# Mutating a nanobody against universal stress protein Aq_178

The target was universal stress protein Aq_178 from Aquifex aeolicus.

Target sequence: MKVLLVLTDAYSDCEKAITYAVNFSEKLGAELDILAVLEDVYNLERANVTFGLPFPPEIKEESKKRIERRLREVWEKLTGSTEIPGVEYRIGPLSEEVKKFVEGKGYELVVWACYPSAYLCKVIDGLNLASLIVK

Starting nanobody, numbered sequentially along the chain: EVQLLESGGGLVQPGGSLRLSCAASGFTFSDSLMSWVRQAPGKGPEWVSGISAFSGNTYYADSVKGRFTISRDNSKNTLYLQMNSLRAEDTAVYYCARTPTGYDQGGPDYRGQGTLVTVSS

In silico complex, binder last:
Amino acid sequence: MKVLLVLTDAYSDCEKAITYAVNFSEKLGAELDILAVLEDVYNLERANVTFGLPFPPEIKEESKKRIERRLREVWEKLTGSTEIPGVEYRIGPLSEEVKKFVEGKGYELVVWACYPSAYLCKVIDGLNLASLIVK
Amino acid sequence: EVQLLESGGGLVQPGGSLRLSCAASGFTFSDSLMSWVRQAPGKGPEWVSGISAFSGNTYYADSVKGRFTISRDNSKNTLYLQMNSLRAEDTAVYYCARTPTGYDQGGPDYRGQGTLVTVSS
Repeated sequence: MKVLLVLTDAYSDCEKAITYAVNFSEKLGAELDILAVLEDVYNLERANVTFGLPFPPEIKEESKKRIERRLREVWEKLTGSTEIPGVEYRIGPLSEEVKKFVEGKGYELVVWACYPSAYLCKVIDGLNLASLIVK
Repeated sequence: EVQLLESGGGLVQPGGSLRLSCAASGFTFSDSLMSWVRQAPGKGPEWVSGISAFSGNTYYADSVKGRFTISRDNSKNTLYLQMNSLRAEDTAVYYCARTPTGYDQGGPDYRGQGTLVTVSS
């Protein structure tokens, strides 16, 4: 059984989602993969290219570090280990990047964090996978 | 029609503080990634700070980290920039901007007229 945890740079409070994803994966004996979609970075980088609105390039790496630091903090609390799984990063719209990422990979459950539920309903409609929305 | 109206600029001494406001209309404010951009005399524009949709993550250029705080009030359609420990190099026209979602934004510019901040002894 494979479970996907989806994180994003747009929302900062993902501790509950990480906790649920780890606990469900352990209880179910599932493999857990982690995808972080940098949607804010995508929009800011495109604004620089398309409209001449300047954007410091270091923000992408800082966003990755913020996500990994928070993931590591929660992971250590739950497992006692500082070794987190590899995080896959994609830069783009949330729905497009998640749809492409899950294609052909055999995920049975996607755990979503920190998005308003109305937005996630539209994203989930495109996936044809079971979803758990953690608020 | 998208409108962004900045206010709160003025003359302030080094070490002082100002709070900028941006009143937004003509779009769903809470769904938008919002930014502050500034342009100092004789320089190109510089991105200062951004804030995710709803009340998500905040982002800061290194030049302002620890001194400036971006925030938003979605019930009032208003973006804020609290500027503390101001320095002479912060002197600029500050613009509120709706960050375009990329490829299909119609119109060339989603920023207001700006508000002037002058930091001088």

Every structure and outcome here reflects a computational prediction, not a laboratory measurement.

## Tyr59Gly

With Tyr59Gly in the binder, predicted binding worsened greatly. In CDR2, Tyr59 had hydrogen-bonded to target Asp40 and the Asp9 backbone while packing against Asp40 and Ile59. Glycine only grazed the target, and the pose shifted, suggesting that the large side chain helped seat the nanobody. The starting design was kept.

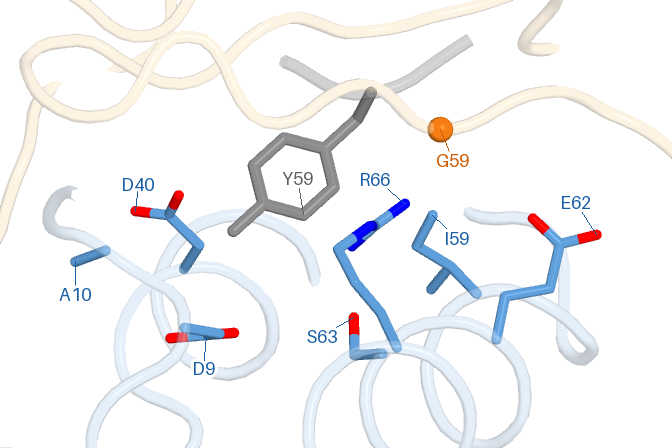
Tyr59Gly near target Asp9, Asp40 and Ile59, with the old side chain in gray, the new residue in orange and target residues in blue. Dashes in these pictures mark polar contacts in a single prediction; the text follows the consensus of the predictions, so the two can differ.

## Pro100Phe

Predicted binding strength for the Pro100Phe mutant seemed level with that of the starting design. This CDR3 position gave up packing against target Ala47 and Phe51 for packing against Arg46 and a backbone hydrogen bond to Asn43. The exchange appeared roughly even, and the mutation was not retained.

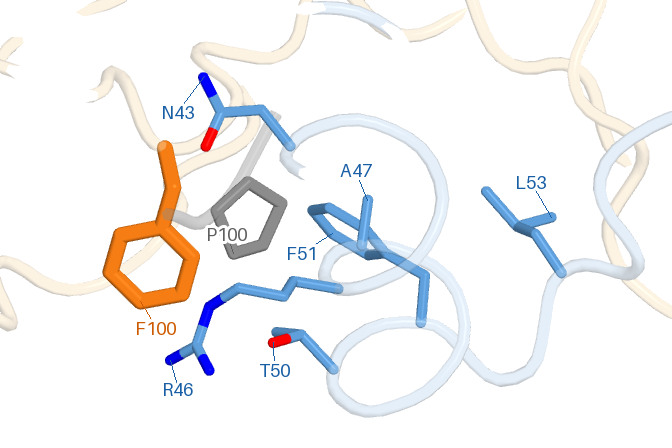
Pro100Phe with target Asn43, Arg46, Ala47 and Phe51.

## Ser52His + Thr58Tyr + Gly102Tyr + Gln105Trp

For Ser52His + Thr58Tyr + Gly102Tyr + Gln105Trp, the computed binding verdict was strongly unfavorable. The two CDR2 positions kept their contacts, while in CDR3, Tyr102 reached target Pro93, Ser95 and Tyr119, and Trp105 met target Arg46. However, the pose moved, and binder Tyr59 lost its bond to the target's Asp9 backbone. No single mutation could be blamed, and all were discarded.

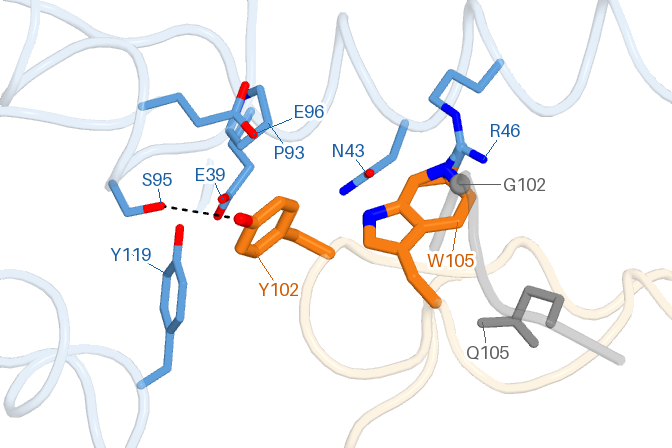
Gly102Tyr and Gln105Trp near target Arg46, Pro93 and Tyr119, with the old binder laid onto the new pose.

## Ala53Gly + Asn57Lys + Thr99Phe + Tyr103Met

With Ala53Gly + Asn57Lys + Thr99Phe + Tyr103Met, modelled binding worsened. In CDR2, Lys57 traded contacts with target Asp9, Ser12 and Arg66 for a salt bridge to Asp13 and a bond to the Tyr11 backbone. In CDR3, Phe99 added packing against target Ala47, while binder Gly53 and Met103 made little or no contact. The pose shifted, for reasons the combination left unresolved, and the set was dropped.

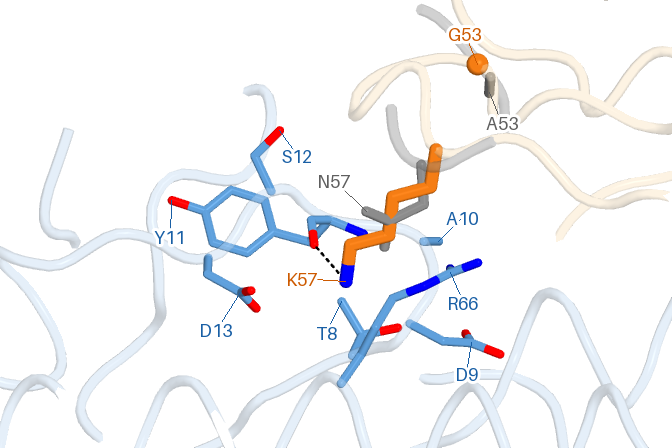
Asn57Lys and Ala53Gly with target Asp9, Tyr11, Asp13 and Arg66.

## Ser52Tyr + Gly56Tyr + Thr99Leu + Pro108Asp

Expected binding strength for Ser52Tyr + Gly56Tyr + Thr99Leu + Pro108Asp seemed far lower than for the starting design. The mutant could not be placed reliably on the target, so its contacts were unknown. Tyrosines replacing small CDR2 residues near target Ala10 may have crowded the interface. The starting design remained the best so far.

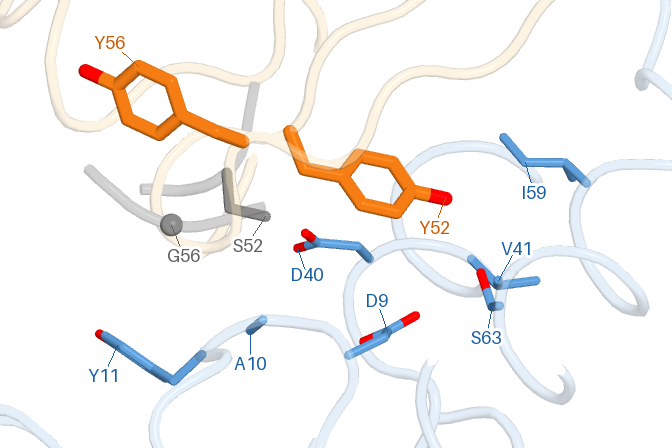
Ser52Tyr and Gly56Tyr with target Asp9, Ala10 and Asp40.

## Tyr103Gln

For Tyr103Gln, the predicted binding verdict was neutral. The CDR3 tyrosine had only brushed target Arg46, whereas glutamine hydrogen-bonded to target Tyr42. An exposed hydrogen bond often gains little because it replaces bonds to water, which may have applied here. Tyrosine was kept.

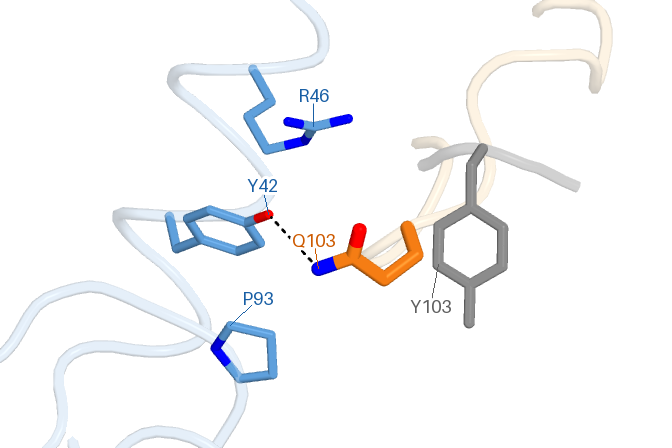
Tyr103Gln near target Tyr42, Arg46 and Pro93, with the old binder superposed on the new pose.

## Thr99Ile

With Thr99Ile in the binder, predicted binding improved. Threonine had rested against target Leu44, while isoleucine packed against Asn43 and Ala47 on the same helix. Binder Trp47, Tyr103 and Asp109 also gained packing. Isoleucine keeps threonine's branched shape but replaces its hydroxyl with hydrocarbon, which probably suited this partly nonpolar surface. This mutant became the best design so far.

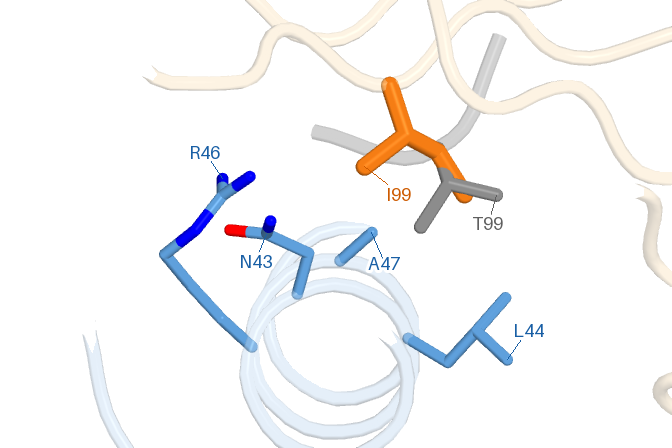
Thr99Ile with target Asn43, Leu44, Arg46 and Ala47.

## Gly102Pro

Computed binding strength for the Gly102Pro mutant seemed level with the best design so far. Glycine had scarcely reached target Tyr119, and proline packed against target Tyr42 and Pro93. Losses elsewhere, including the salt bridge from binder Asp109 to target Arg46, may have offset that gain. Glycine stayed.

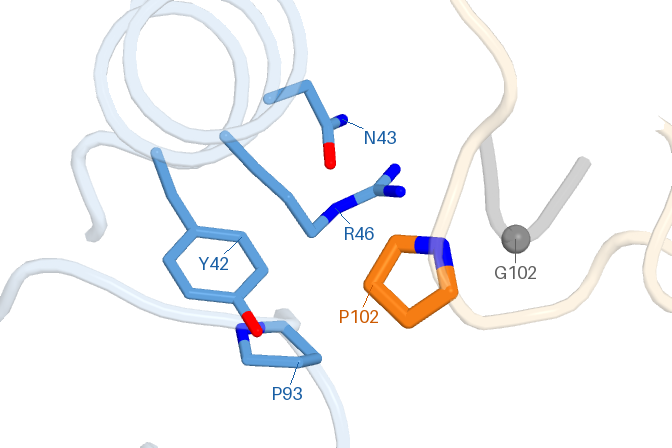
Gly102Pro near target Tyr42 and Pro93, with the old binder overlaid on the new pose.

## Phe54Asp

For Phe54Asp, the modelled binding verdict was neutral. The CDR2 phenylalanine had packed against target Tyr11 and Pro116. Aspartate kept the Tyr11 contact and hydrogen-bonded to the side chain and backbone of target Ser12, while binder Ser52 lost its bond to target Asp40. Polar contacts apparently substituted for nonpolar ones without net benefit, and the mutant was set aside.

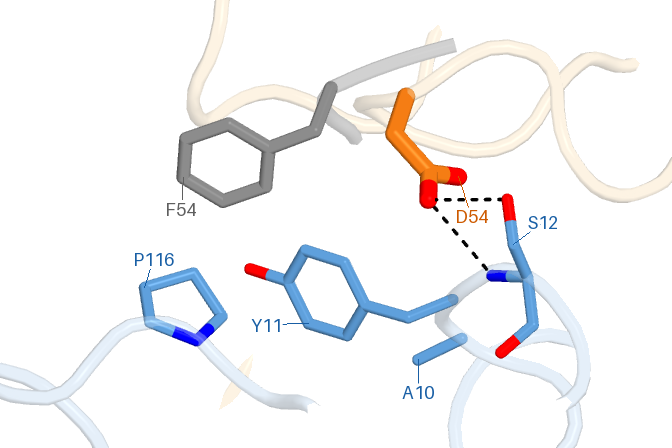
Phe54Asp with target Tyr11, Ser12 and Pro116.

## Tyr59Glu

With Tyr59Glu, expected binding worsened. Glutamate still touched target Ile59 and formed a salt bridge with Arg66, but lost tyrosine's contacts with target Asp9, Asp40 and Leu44. Together with the glycine mutant, this suggested that the site preferred a broad aromatic side chain. Tyrosine was retained.

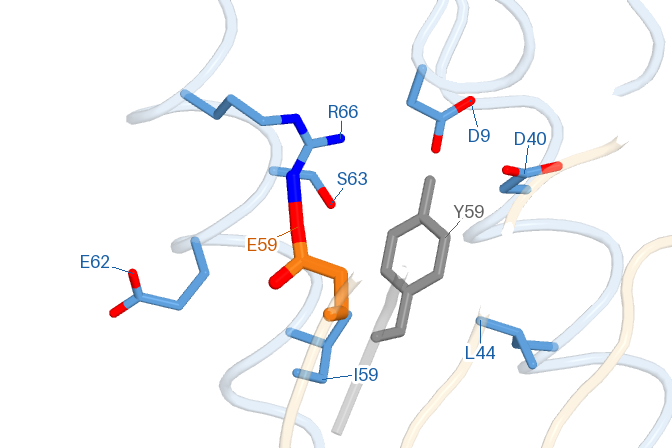
Tyr59Glu with target Asp40, Leu44, Ile59 and Arg66.

## Gly102Leu + Tyr103Val + Asp109Tyr + Tyr110Ile

Predicted binding strength for Gly102Leu + Tyr103Val + Asp109Tyr + Tyr110Ile seemed slightly lower than for the best design so far. Within CDR3, Leu102 gained packing, Val103 lost target Tyr11, and Ile110 made no lasting contact. Binder Tyr109 lay against target Phe51 and Leu53 but gave up aspartate's salt bridge to Arg46 and hydrogen bond to Thr50. Those polar losses may have contributed, though they were not tested alone. The set was dropped.

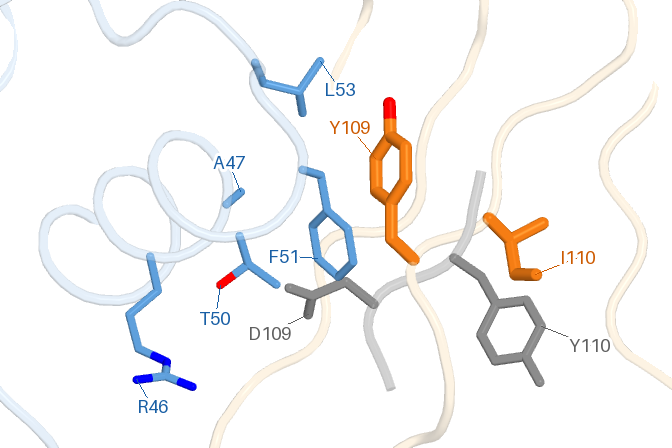
Asp109Tyr and Tyr110Ile with target Arg46, Thr50, Phe51 and Leu53.

## Gln105Glu

For Gln105Glu, the computed binding verdict was unfavorable. The CDR3 glutamine had only skimmed target Lys122, and glutamate had no stable partner. Packing rearranged elsewhere, with binder Trp47 losing target Ile59, but the local contacts did not explain the decline. The mutation was discarded.

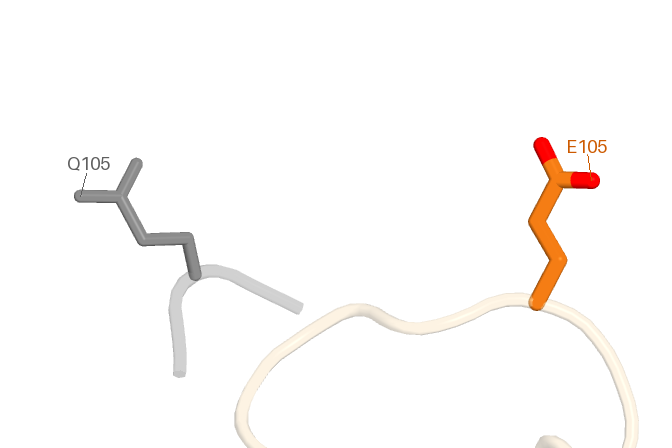
Gln105Glu, with the old binder laid onto the new pose and no target residue close enough to draw.

## Gln105Pro

With Gln105Pro, predicted binding improved slightly. Proline made no steady contact itself. Binder Ser55 gained contacts with target Asp9, Ala10 and Tyr11, while binder Tyr59 lost its hydrogen bonds to target Asp9 and Asp40. Proline may have restrained CDR3 in a useful shape, although the contacts did not establish this. The mutation was carried forward alongside Thr99Ile.

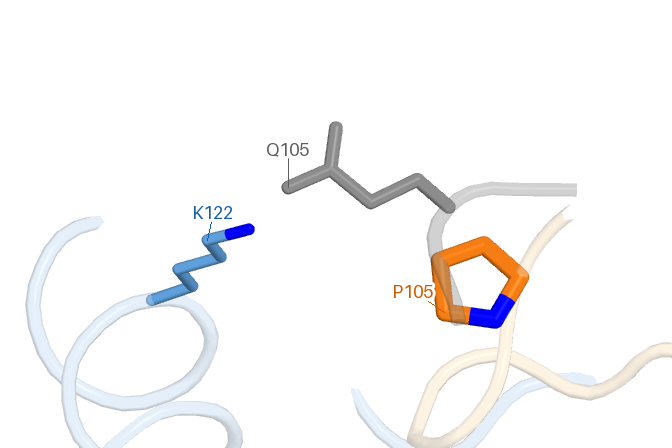
Gln105Pro with target Lys122.

## Asp31Leu + Phe54Asp + Pro100Ala + Gly102Pro

Modelled binding strength for Asp31Leu + Phe54Asp + Pro100Ala + Gly102Pro seemed level with the best design so far. Leu31 in CDR1 grazed target Tyr11 and Pro116. Binder Asp54 hydrogen-bonded to target Ser12, the Ala100 backbone bonded to target Arg46, and Pro102 packed against target Tyr119. Binder Ser52 and Ser55 lost hydrogen bonds, perhaps cancelling these gains. The combination was not adopted.

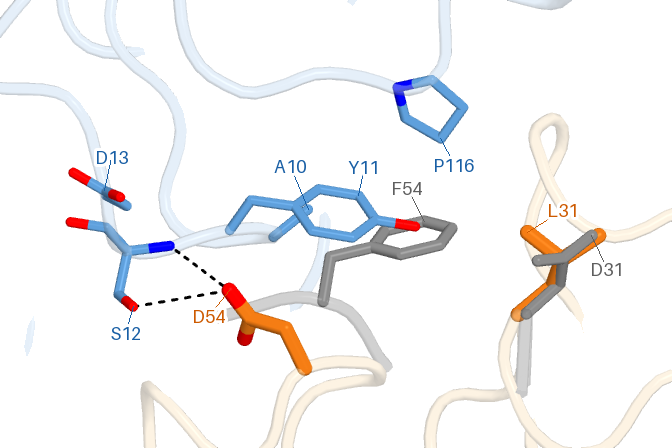
Phe54Asp and Asp31Leu with target Tyr11, Ser12 and Pro116.

## Asp31Leu + Phe54Asp + Pro100Ala + Pro108Lys

For Asp31Leu + Phe54Asp + Pro100Ala + Pro108Lys, the predicted binding verdict was slightly favorable. Binder Asp54 and Ala100 again bonded to target Ser12 and Arg46, respectively, and binder Gly56 and Asn57 gained hydrogen bonds to target Arg70. Lys108 in CDR3, like the proline before it, made no lasting contact. This mutant differed from the previous one at both 102 and 108, so lysine alone could not be credited. All four mutations were carried forward.

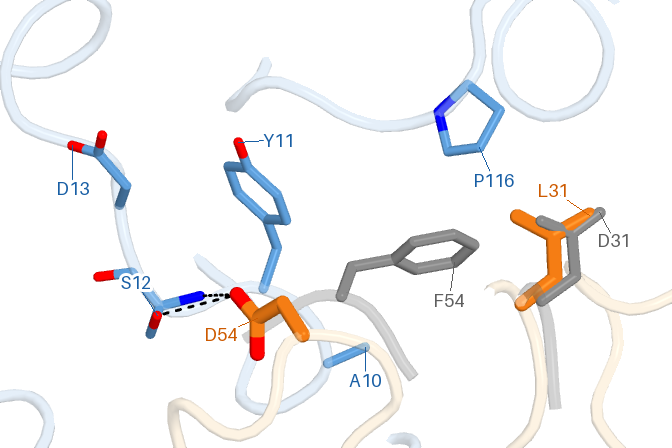
Phe54Asp and Asp31Leu beside target Ala10, Tyr11, Ser12 and Pro116.

## Ser52Arg

With Ser52Arg, computed binding worsened greatly. Serine had sat in light contact with target Ala10 and Asp40. Arginine packed and hydrogen-bonded along the target loop from Asp9 to Ser12, but binder Asp54, Gly56 and Asn57 lost bonds to target Ser12, Arg70 and Arg66, respectively. The long side chain probably disturbed its neighbors, consistent with the poor predictions for combinations containing His52 or Tyr52. Serine was kept.

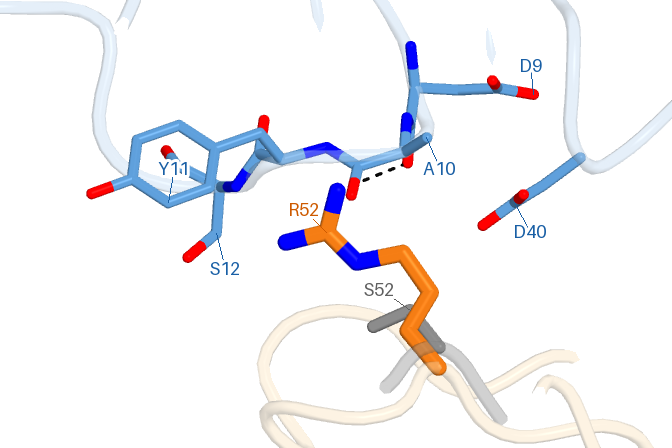
Ser52Arg with target Asp9, Ala10, Tyr11, Ser12 and Asp40.

## Ser55Gly

Predicted binding strength for the Ser55Gly mutant seemed slightly higher than for the best design so far. Neither residue held a steady target contact in this background, and small changes elsewhere, such as binder Trp47 moving from target Pro56 to Pro57, offered no clear explanation. Glycine may have eased the CDR2 turn. The mutation was retained.

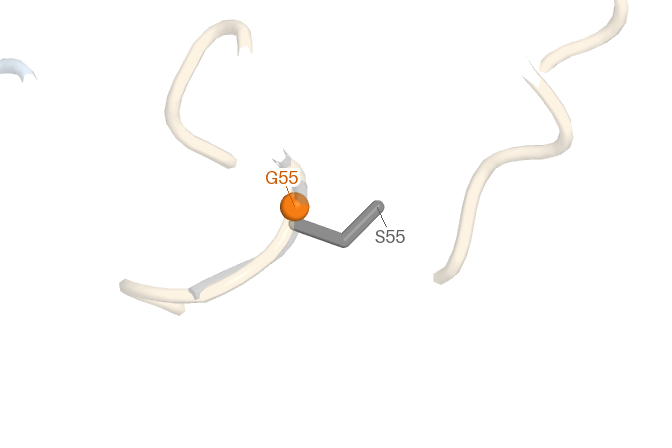
Ser55Gly, with no target residue near enough to draw.

## The final design

The best design overall carried Asp31Leu + Phe54Asp + Ser55Gly + Thr99Ile + Pro100Ala + Gln105Pro + Pro108Lys. Its predicted binding was far better than that of the starting nanobody, and its interface was modelled with confidence.

Final sequence: EVQLLESGGGLVQPGGSLRLSCAASGFTFSLSLMSWVRQAPGKGPEWVSGISADGGNTYYADSVKGRFTISRDNSKNTLYLQMNSLRAEDTAVYYCARIATGYDPGGKDYRGQGTLVTVSS

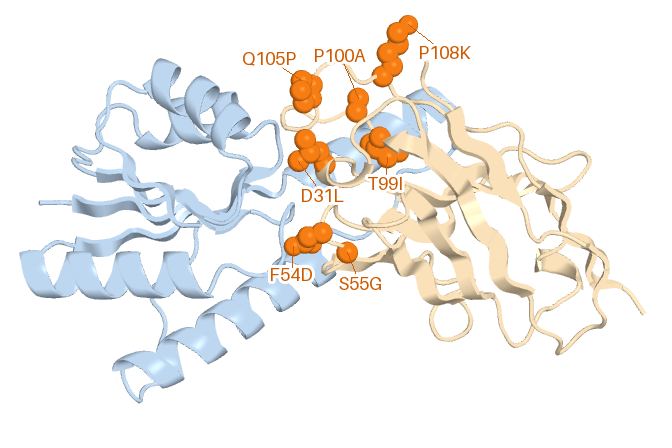
The final complex, with the target in pale blue, the binder in pale orange and side chains that differ from the start as orange spheres.

## What the target wants from a binder

The predictions favored nonpolar packing along the target surface from Asn43 to Ile59. The clearest preferences were isoleucine at binder position 99, against target Asn43, Ala47 and Phe51, and tyrosine at binder position 59, against target Leu44 and Ile59. Framework Pro45, Trp47 and Arg111 extended this patch. In CDR3, Asp109 complemented target Arg46 and Thr50, and Tyr103 bonded to target Asp40, though neither was shown to be essential.

Around target Asp9 to Ser12, Arg66 and Arg70, the predictions favored a compact, hydrogen-bonding CDR2. It had small residues at 52 and 55, asparagine at 57, and backbone bonds from 56 and 58, while position 54 accepted either phenylalanine or aspartate. Away from direct contact, proline was mildly preferred at binder position 105.

The predictions argued against bulk at binder position 52, glycine or glutamate at 59, and glutamate at 105. New contacts at a mutated residue often brought no predicted benefit when established contacts were lost in exchange.